# Tuning a nanobody against the clock protein KaiB

The target was KaiB from Nocardioides sp., a member of a protein family best known for its role in the cyanobacterial circadian clock. The site on it combined one face of a helix, an exposed strand and the neighboring loops, with many acidic side chains among them.

Target sequence, which may represent one domain of the protein: MSTHLFRLFVAGASPRSFRAQQSLEALVAAALPDEREVIEVIDVLERPDLAEEAGVVATPLVVRERPLPTRRVVGDLSDPFRLADALGLDRPLRSISKERPT

Starting nanobody sequence: QVQLQESGGGLVQPGGSLRLSCAASGFTSSITTMGWFRQAPGKEREFVAASRRASGRTNYADSVKGRFTISTDNAKNTVYLQMNSLNSGDTAVYYCAAQVQIIRPWDRPEDYAYWGQGTQVTVSS

Structure prediction before any mutation:
Amino acid sequence: MSTHLFRLFVAGASPRSFRAQQSLEALVAAALPDEREVIEVIDVLERPDLAEEAGVVATPLVVRERPLPTRRVVGDLSDPFRLADALGLDRPLRSISKERPT
Amino acid sequence: QVQLQESGGGLVQPGGSLRLSCAASGFTSSITTMGWFRQAPGKEREFVAASRRASGRTNYADSVKGRFTISTDNAKNTVYLQMNSLNSGDTAVYYCAAQVQIIRPWDRPEDYAYWGQGTQVTVSS
């Protein structure tokens, strides 16, 4: 099935880059637990062509490429509620009452 | 755009230890995951272990849990595999592999974009 696709633009292999990756990985795993997780990481220092094509002016930048419409979030990605809302991953605090066996 | 070079293979007696290394070069800042697969003669390539660079999370094949430890040196773009309590079933060519995406599950060879040339590990009686 078609799945969510994310691109994460970072600058170098820095602590900031790693925090952004951790934050996005954790959010996607929580919001989309049954999906094959796909997050492409792009270093703008290694691929300035891809950064230019995507209009990257600051990092970290997350782009949800799928599903459409695209969503973009730049800056501090550490707040999972802000990140989820911005990416359209509205994972409300749902009850853990999904108890149906059978 | 990423080259992987393994080292540290060799001949070891049962119960012995080896440490494999894999150094990445090229476009390494996008590497999300480094890991190890192995292939014995006549068998399919199988997952051994992998580590996420950002989180430090690890995953191991059941056959190596408790005996093998994966670790990383992000400053050197290098992943290590400490192999202890080796037995004849561990004899194989060991391949370093890397992902540039964060993908679940971790253990599918087709989800790794880059591969090293392999290093032979032989456990002989």

Every complex described here was a computed structure, and every effect on binding was inferred from those models rather than measured. Residues are numbered sequentially along each chain, not by an antibody scheme.

In the starting model, the binder's CDR1 loop lay against target Val41, Asp43, Glu46 and Arg47. CDR2 faced the target helix at Phe18, Gln21 and Glu25, and CDR3 ran beside the target from Arg36 to Val41. Each variant was built on the current lead, meaning the best design up to that point.

Variant 1. T32A/R52Y changed the binder's Thr32 in CDR1, which rested on target Val41, and Arg52 in CDR2, which formed a salt bridge with target Glu25. With these changes, predicted binding weakened sharply, and the starting design was kept. The binder could no longer be placed reliably, so there were no new contacts to interpret. Losing either the charge pair or the threonine's packing could have been responsible.

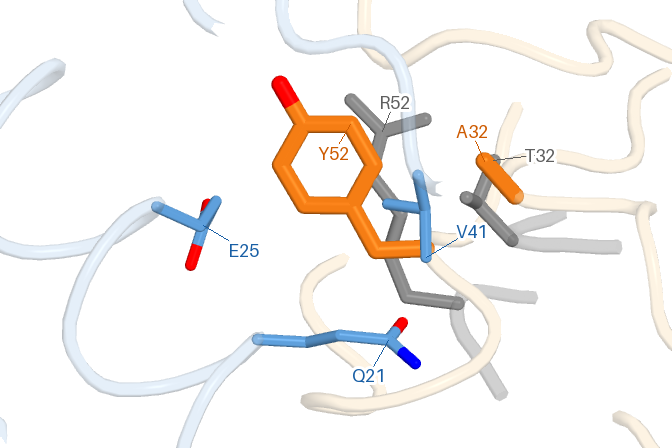
The R52Y and T32A changes beside target Gln21, Glu25 and Val41, with old side chains in gray, new ones in orange and target residues in blue. Throughout, dashed lines are the polar contacts of just the one model drawn; only those that persist from model to model count as bonds in the text.

Variant 2. V100T changed Val100 in CDR3, whose backbone was hydrogen-bonded to that of target Val41. With V100T, the binder's modelled hold tightened greatly, and this became the current lead. Thr100 kept the backbone bond, while binder Ser30 gained packing on target Val41 and binder Ile103 on target Val38. Threonine has valine's branched shape with a hydroxyl in place of one methyl group. Since it added no target contact of its own, it may have helped indirectly by settling the loops.

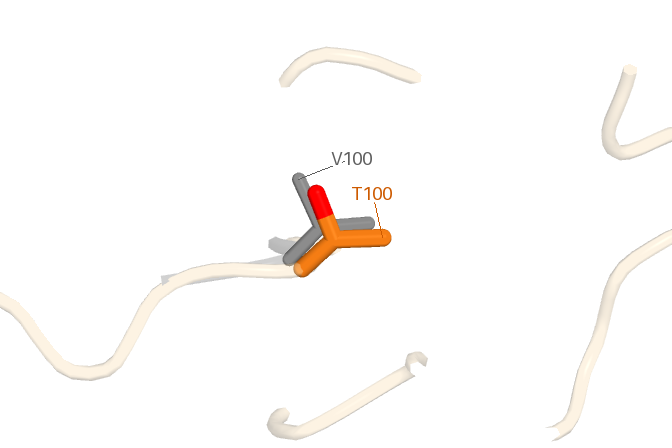
The V100T change, with no target residue near enough to be drawn.

Variant 3. I102A shortened Ile102 in CDR3, which lay against target Glu25 and Ile39 and paired with the backbone of Ile39. Predicted binding was far worse than that of the current lead, and the change was dropped. Ala102 touched target Glu40 instead, and the binder shifted, gaining CDR2 contacts on the helix while losing CDR1 bonds to target Asp43 and Glu46. The isoleucine's bulk probably helped hold CDR3 in register with the strand.

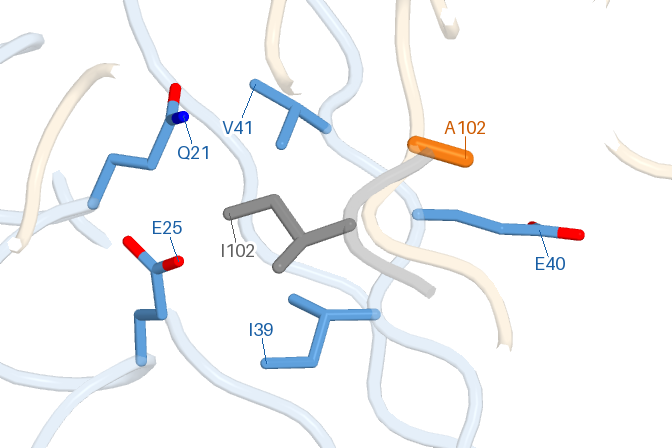
The I102A change among target Gln21, Glu25, Ile39, Glu40 and Val41.

Variant 4. T32N/R53I replaced the binder's Thr32, which sat on target Val41, and Arg53 in CDR2, which grazed target Ala13 and Phe18. The modelled complex appeared about as stable as the current lead, which stayed in place. Asn32 only brushed the target, and Ile53 made no lasting contact. Binder Arg52 and Arg57 gained packing on target Glu25, perhaps offsetting the loss of several CDR1 contacts with target Asp43 and Glu46.

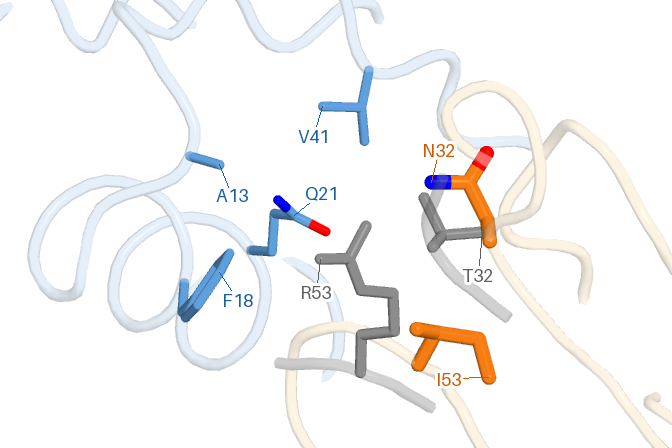
The T32N and R53I changes near target Ala13, Phe18, Gln21 and Val41.

Variant 5. R52K/D111T altered two salt-bridging residues: binder Arg52, paired with target Glu25, and Asp111 in CDR3, paired with target Arg36. Binding was expected to fall, so neither change was kept. Lys52 preserved the bridge to Glu25, but Thr111 made no steady contact, and binder Ile103 lost its packing on target Arg36. Removing the negative charge opposite Arg36 was a plausible cause, although the two changes were not tested separately.

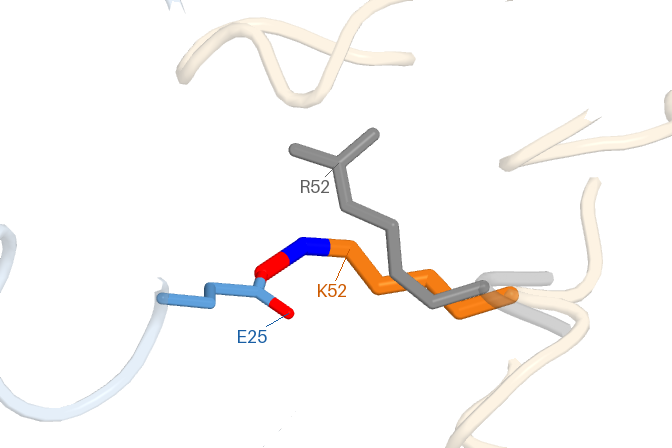
The R52K change beside target Glu25.

Variant 6. I103D replaced Ile103 in CDR3, which leaned on target Arg36 and Val38. This variant's predicted engagement with the target faded severely, and it was discarded. No dependable arrangement of the complex emerged. Aspartate probably offered too little nonpolar surface to cover Val38, and it would also have brought a negative charge near target Glu37.

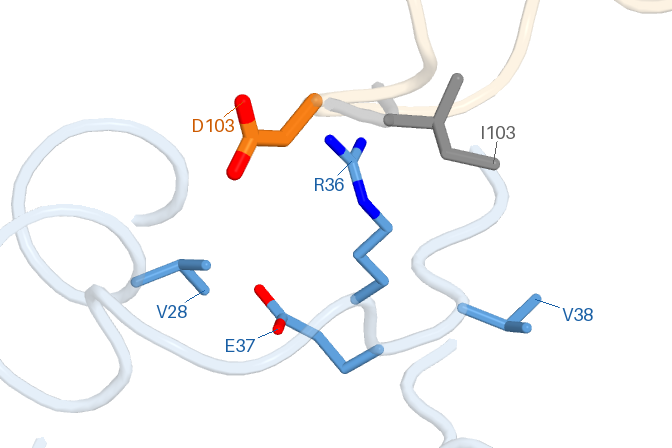
The I103D change with target Val28, Arg36, Glu37 and Val38.

Variant 7. S29F/S55N changed Ser29 in CDR1, which touched target Gly12 and hydrogen-bonded to Asp43 and Glu46, and Ser55 in CDR2, which touched target Gln22. With this pair, predicted binding held steady, and the current lead remained. Phe29 gave up the side-chain hydrogen bonds but kept the backbone bond to Glu46 and spread onto target Ala13, while Asn55 still met Gln22. Broader packing may have made up for the lost polar contacts.

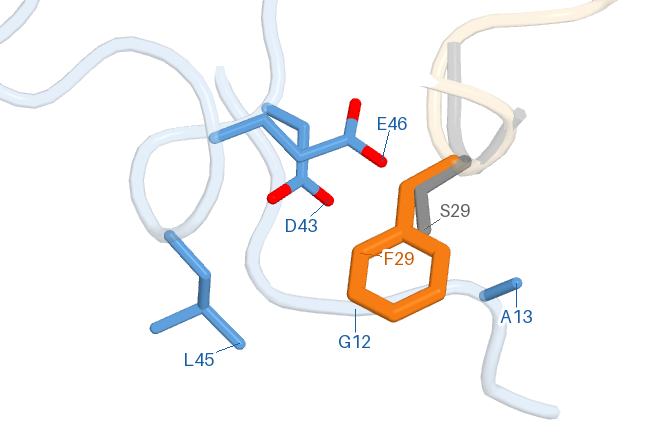
The S29F change against target Gly12, Ala13, Asp43, Leu45 and Glu46.

Variant 8. Q101N removed one methylene group from Gln101 in CDR3, which rested against target Glu40. The binder's modelled hold loosened greatly, and the change was set aside. Asn101 lost that packing and formed a backbone bond with target Val41 as the binder moved. Much as with I102A, CDR2 gained helix contacts while CDR1 lost bonds. This suggested that packing at position 101 also helped align the loop with the strand.

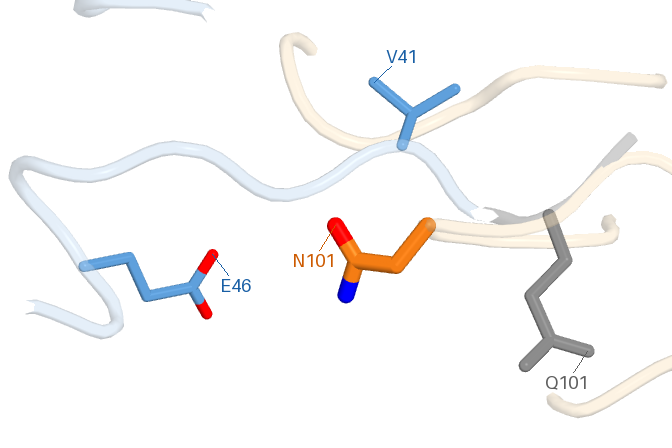
The Q101N change near target Val41 and Glu46, with the old binder laid onto the new pose.

Variant 9. T28N/R104N changed Thr28 in CDR1, whose backbone bonded to target Glu46, and Arg104 in CDR3, which formed a salt bridge with target Glu37 and bonded to the target backbone at Leu32 and Glu35. Computed binding was far worse than that of the current lead, which was retained. Asn28 had no stable contact, and Asn104 made only a hydrogen bond to Glu37. Losing arginine's charge and reach could explain this, but the CDR1 change may also have contributed.

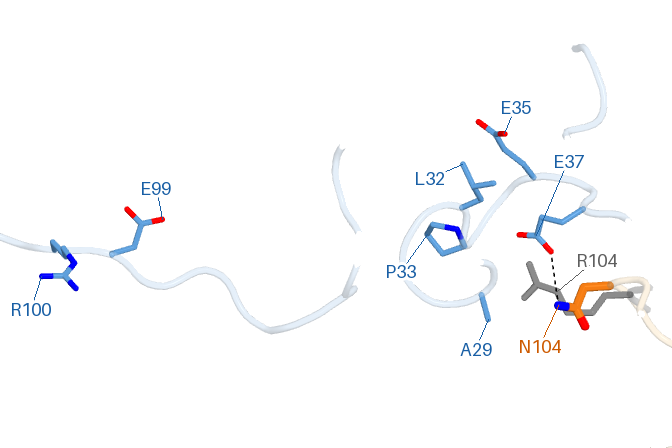
The R104N change with target residues including Ala29, Leu32, Pro33, Glu35 and Glu37.

Variant 10. S29T added a methyl group to binder Ser29, the hydrogen-bond partner of target Asp43 and Glu46. Carrying S29T, the predicted complex appeared less stable than the current lead, so serine stayed. Thr29 kept the bonds to Glu46 and reached target Ala13, but lost the bond to Asp43, and binder Ser30 lost its packing on target Val41. The Phe29 variant had lacked the same bond without penalty, so the threonine's branching may instead have disturbed the loop.

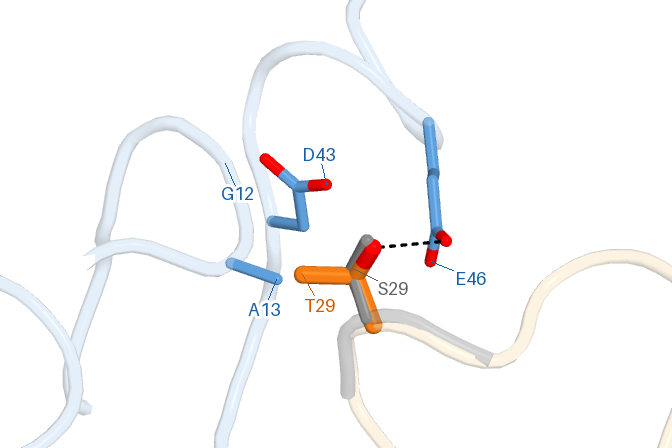
The S29T change beside target Gly12, Ala13, Asp43 and Glu46.

Variant 11. F27Y/N59M changed Phe27 in CDR1, which lay on target Glu46, and Asn59 in CDR2, which had no consistent target contact. Binding was expected to hold, and the pair was not carried forward. Tyr27 lay on Glu46 as before, and Met59 also lacked a steady partner. The ring probably did the same job with or without a hydroxyl.

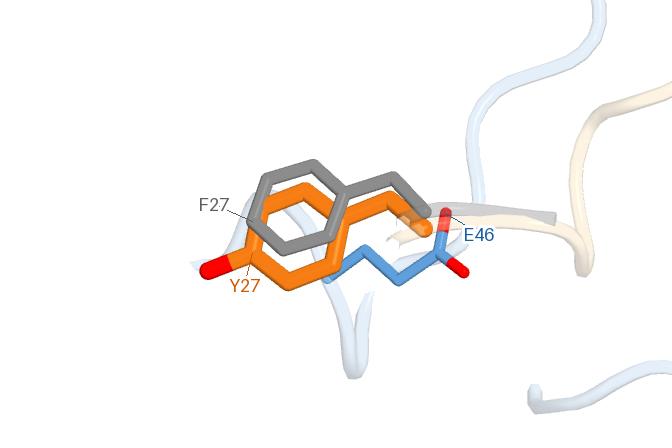
The F27Y change next to target Glu46.

Variant 12. R104G removed the side chain of binder Arg104, which engaged target Glu37 and the backbone of Leu32 and Glu35. Predicted engagement faded sharply, and the current lead stood. Gly104 scarcely reached Glu37, and the salt bridge and hydrogen bonds were gone. This lone change showed that the arginine mattered in the model, probably through its charge and length, though glycine's flexibility may have added to the cost.

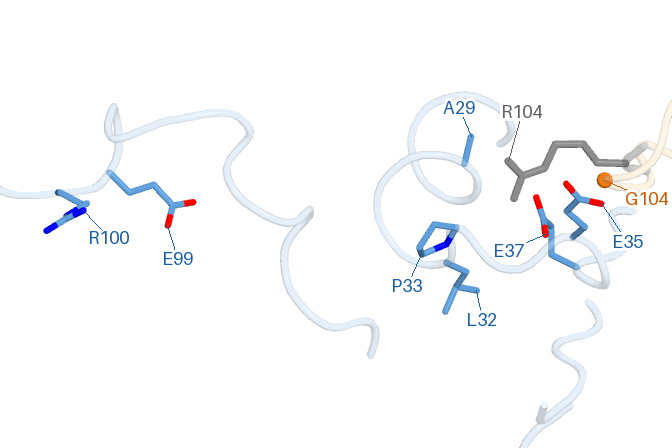
The R104G change with target residues including Ala29, Leu32, Glu35 and Glu37.

Variant 13. S55R/R104Q changed binder Ser55, which touched target Gln22, and binder Arg104, the partner of target Glu37. With these changes, predicted binding weakened greatly, and both were dropped. Arg55 formed a new salt bridge with target Glu25, whereas Gln104 merely grazed target Arg36. A charge pair on the helix apparently could not replace the one lost at Glu37, in keeping with the other variants lacking Arg104.

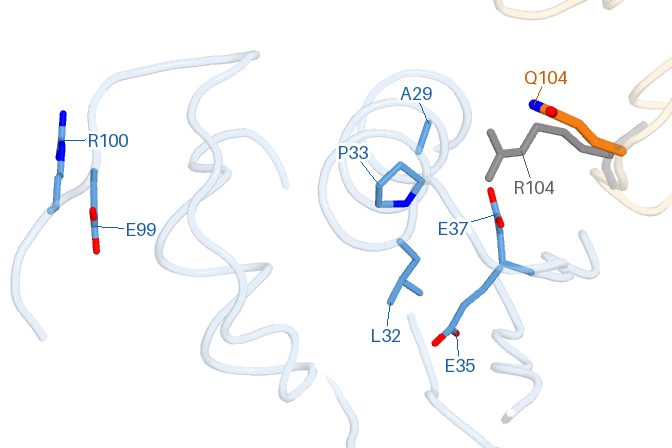
The R104Q change near target Ala29, Leu32, Pro33, Glu35 and Glu37.

Variant 14. I102H replaced binder Ile102, which nestled against target Glu25 and Ile39. The binder's computed hold loosened markedly, so isoleucine was kept. His102 preserved both contacts and the backbone pairing, and even added a hydrogen bond to target Gln21, while binder Ser30 and Arg104 lost some contact. These differences did not readily explain so large a drop. A flat, polar ring may have been costly to bury beside target Ile39 and Val41.

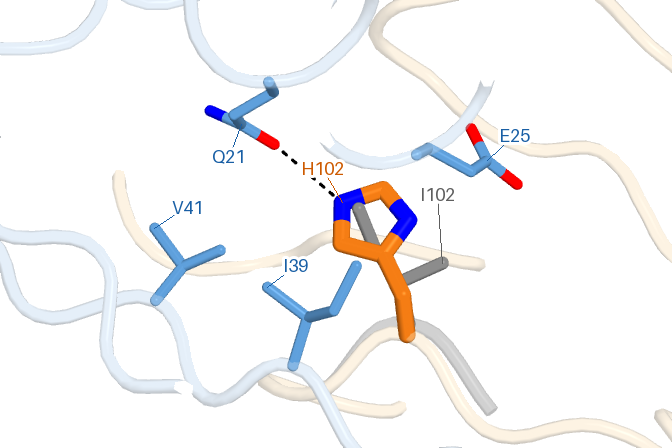
The I102H change among target Gln21, Glu25, Ile39 and Val41.

Variant 15. S55F/N59F put aromatic rings in place of binder Ser55, which met target Gln22, and binder Asn59, which had no regular partner. Predicted binding was worse than that of the current lead, and the pair was rejected. Phe55 covered target Phe18, Arg19 and Gln22, but binder Ala54 lost its packing on target Gln21 and its backbone bond to Gln22. The ring may have pushed its neighbor off the helix, although an effect of Phe59 could not be excluded.

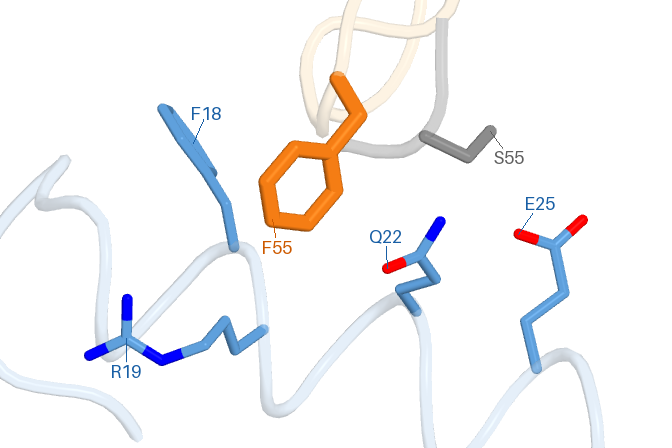
The S55F change against target Phe18, Arg19, Gln22 and Glu25.

Variant 16. S30N enlarged Ser30 in CDR1, which touched target Val41 and hydrogen-bonded to the backbone of Val41 and Asp43. The modelled complex appeared less stable than the current lead, and serine was retained. Asn30 made only glancing contacts, and binder Phe27, Thr28 and Ser29 lost interactions too. Serine's short hydroxyl probably fitted against the strand's backbone in a way the longer amide could not.

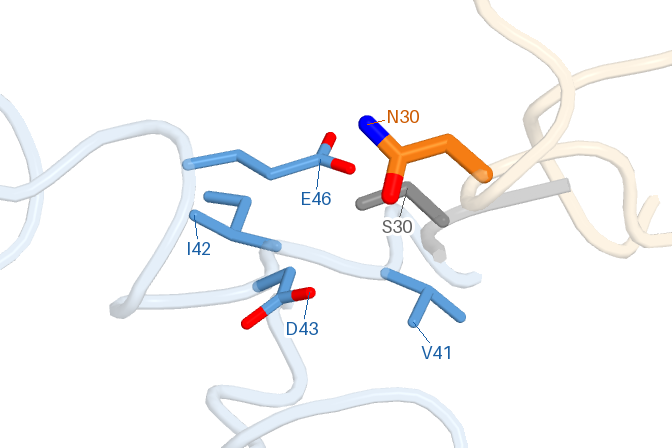
The S30N change beside target Val41, Ile42, Asp43 and Glu46.

Variant 17. A54S/Q101V changed Ala54 in CDR2, which sat on target Phe18 and Gln21 with a backbone bond to Gln22, and binder Gln101, which lay against target Glu40. Binding was expected to rise, and this variant became the current lead. Ser54 kept alanine's contacts, while Val101 reached target Val38 as well as Glu40. Binder Ile102 gained packing on target Gln21 and Val41, although binder Arg104 lost its bonds to the target backbone. Valine favors extended backbones and may have seated CDR3 better, but neither change was tested alone.

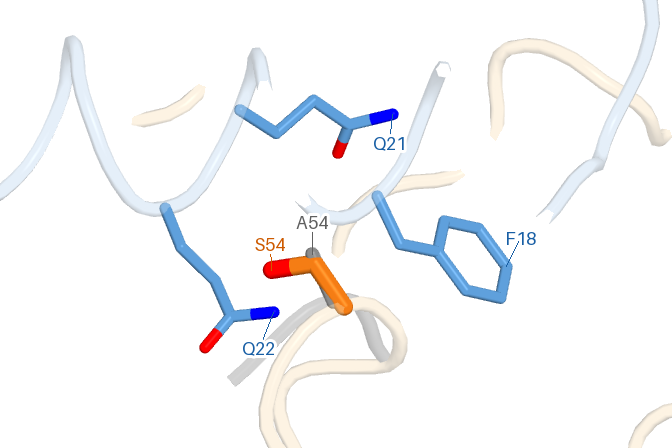
The A54S change next to target Phe18, Gln21 and Gln22.

Variant 18. S29G/S55D changed binder Ser29, now in contact with target Gly12, Ala13, Asp43 and Glu46, and binder Ser55, still on target Gln22. Predicted engagement remained about steady, leaving the current lead unchanged. Gly29 kept only the backbone bond to Glu46, Asp55 stayed on Gln22, and binder Arg57 gained a salt bridge with target Glu25. Either the Ser29 side chain contributed little or the new bridge compensated for it.

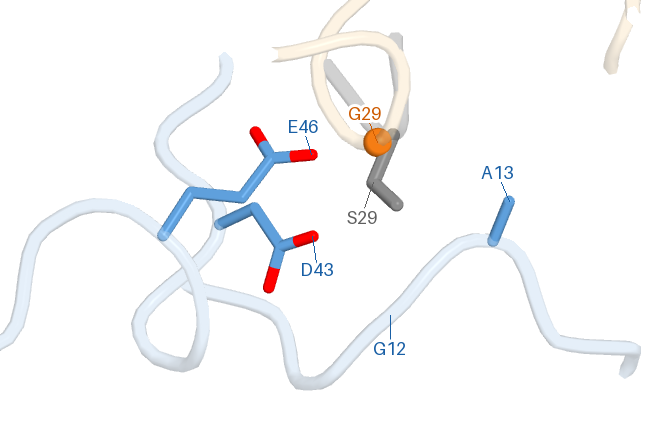
The S29G change near target Gly12, Ala13, Asp43 and Glu46.

Variant 19. S29M/I103L replaced binder Ser29, bonded to target Asp43 and Glu46, and binder Ile103, which covered target Arg36 and Val38. With this pair, predicted binding weakened, and neither change was adopted. Met29 kept the backbone bond to Glu46 and extended to target Leu45, but Leu103 only skimmed the target. Since position 29 had accepted both phenylalanine and glycine in other pairs, poorer packing at 103 seemed the likelier cause, though it was not isolated.

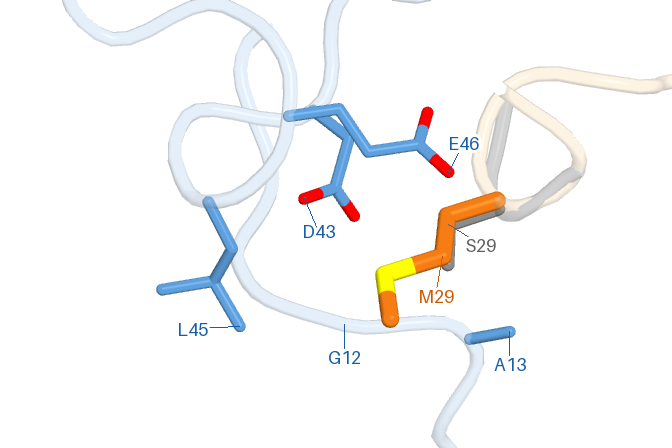
The S29M change against target Gly12, Ala13, Asp43, Leu45 and Glu46.

The best design overall was variant 17, which carried A54S/V100T/Q101V relative to the start. It was predicted to bind far better than the starting nanobody, and its interface was modelled with confidence.

Final sequence: QVQLQESGGGLVQPGGSLRLSCAASGFTSSITTMGWFRQAPGKEREFVAASRRSSGRTNYADSVKGRFTISTDNAKNTVYLQMNSLNSGDTAVYYCAAQTVIIRPWDRPEDYAYWGQGTQVTVSS

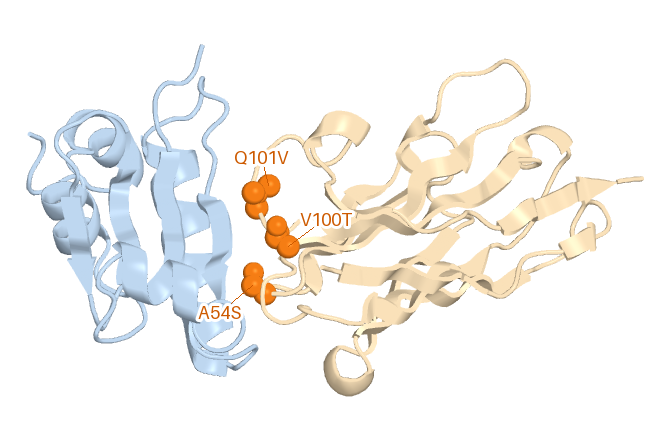
The whole final complex, with the target in pale blue, the binder in pale orange and the side chains that differ from the start as orange spheres.

Above all, the predictions favored a CDR3 that paired its backbone with target Ile39 and Val41 and carried a run of beta-branched side chains: Thr100, Val101, Ile102 and Ile103. Threonine at 100 gave the only gain traceable to a single change, while the other three supplied nonpolar packing along the strand. Around this core, the favored designs matched charges, with binder Arg104 on target Glu37, binder Arg52 on target Glu25 and binder Asp111 on target Arg36. The evidence was strongest for Arg104, since the other two were changed only in pairs.

Elsewhere, the models favored a small hydroxyl at binder position 30 to meet the target backbone, and the best design kept small residues at 54 and 55 against the helix. Binder positions 27, 29, 32, 53, 55 and 59 accepted some substitutions without predicted gain. The changes to avoid were removing Arg104, putting alanine or histidine at 102, aspartate at 103, asparagine at 101 or 30, and threonine at 29. Leucine at 103 and phenylalanine at 55 were also suspect, though each was seen only in a pair. New contacts on the target helix did not rescue predicted binding when CDR3 lost its fit.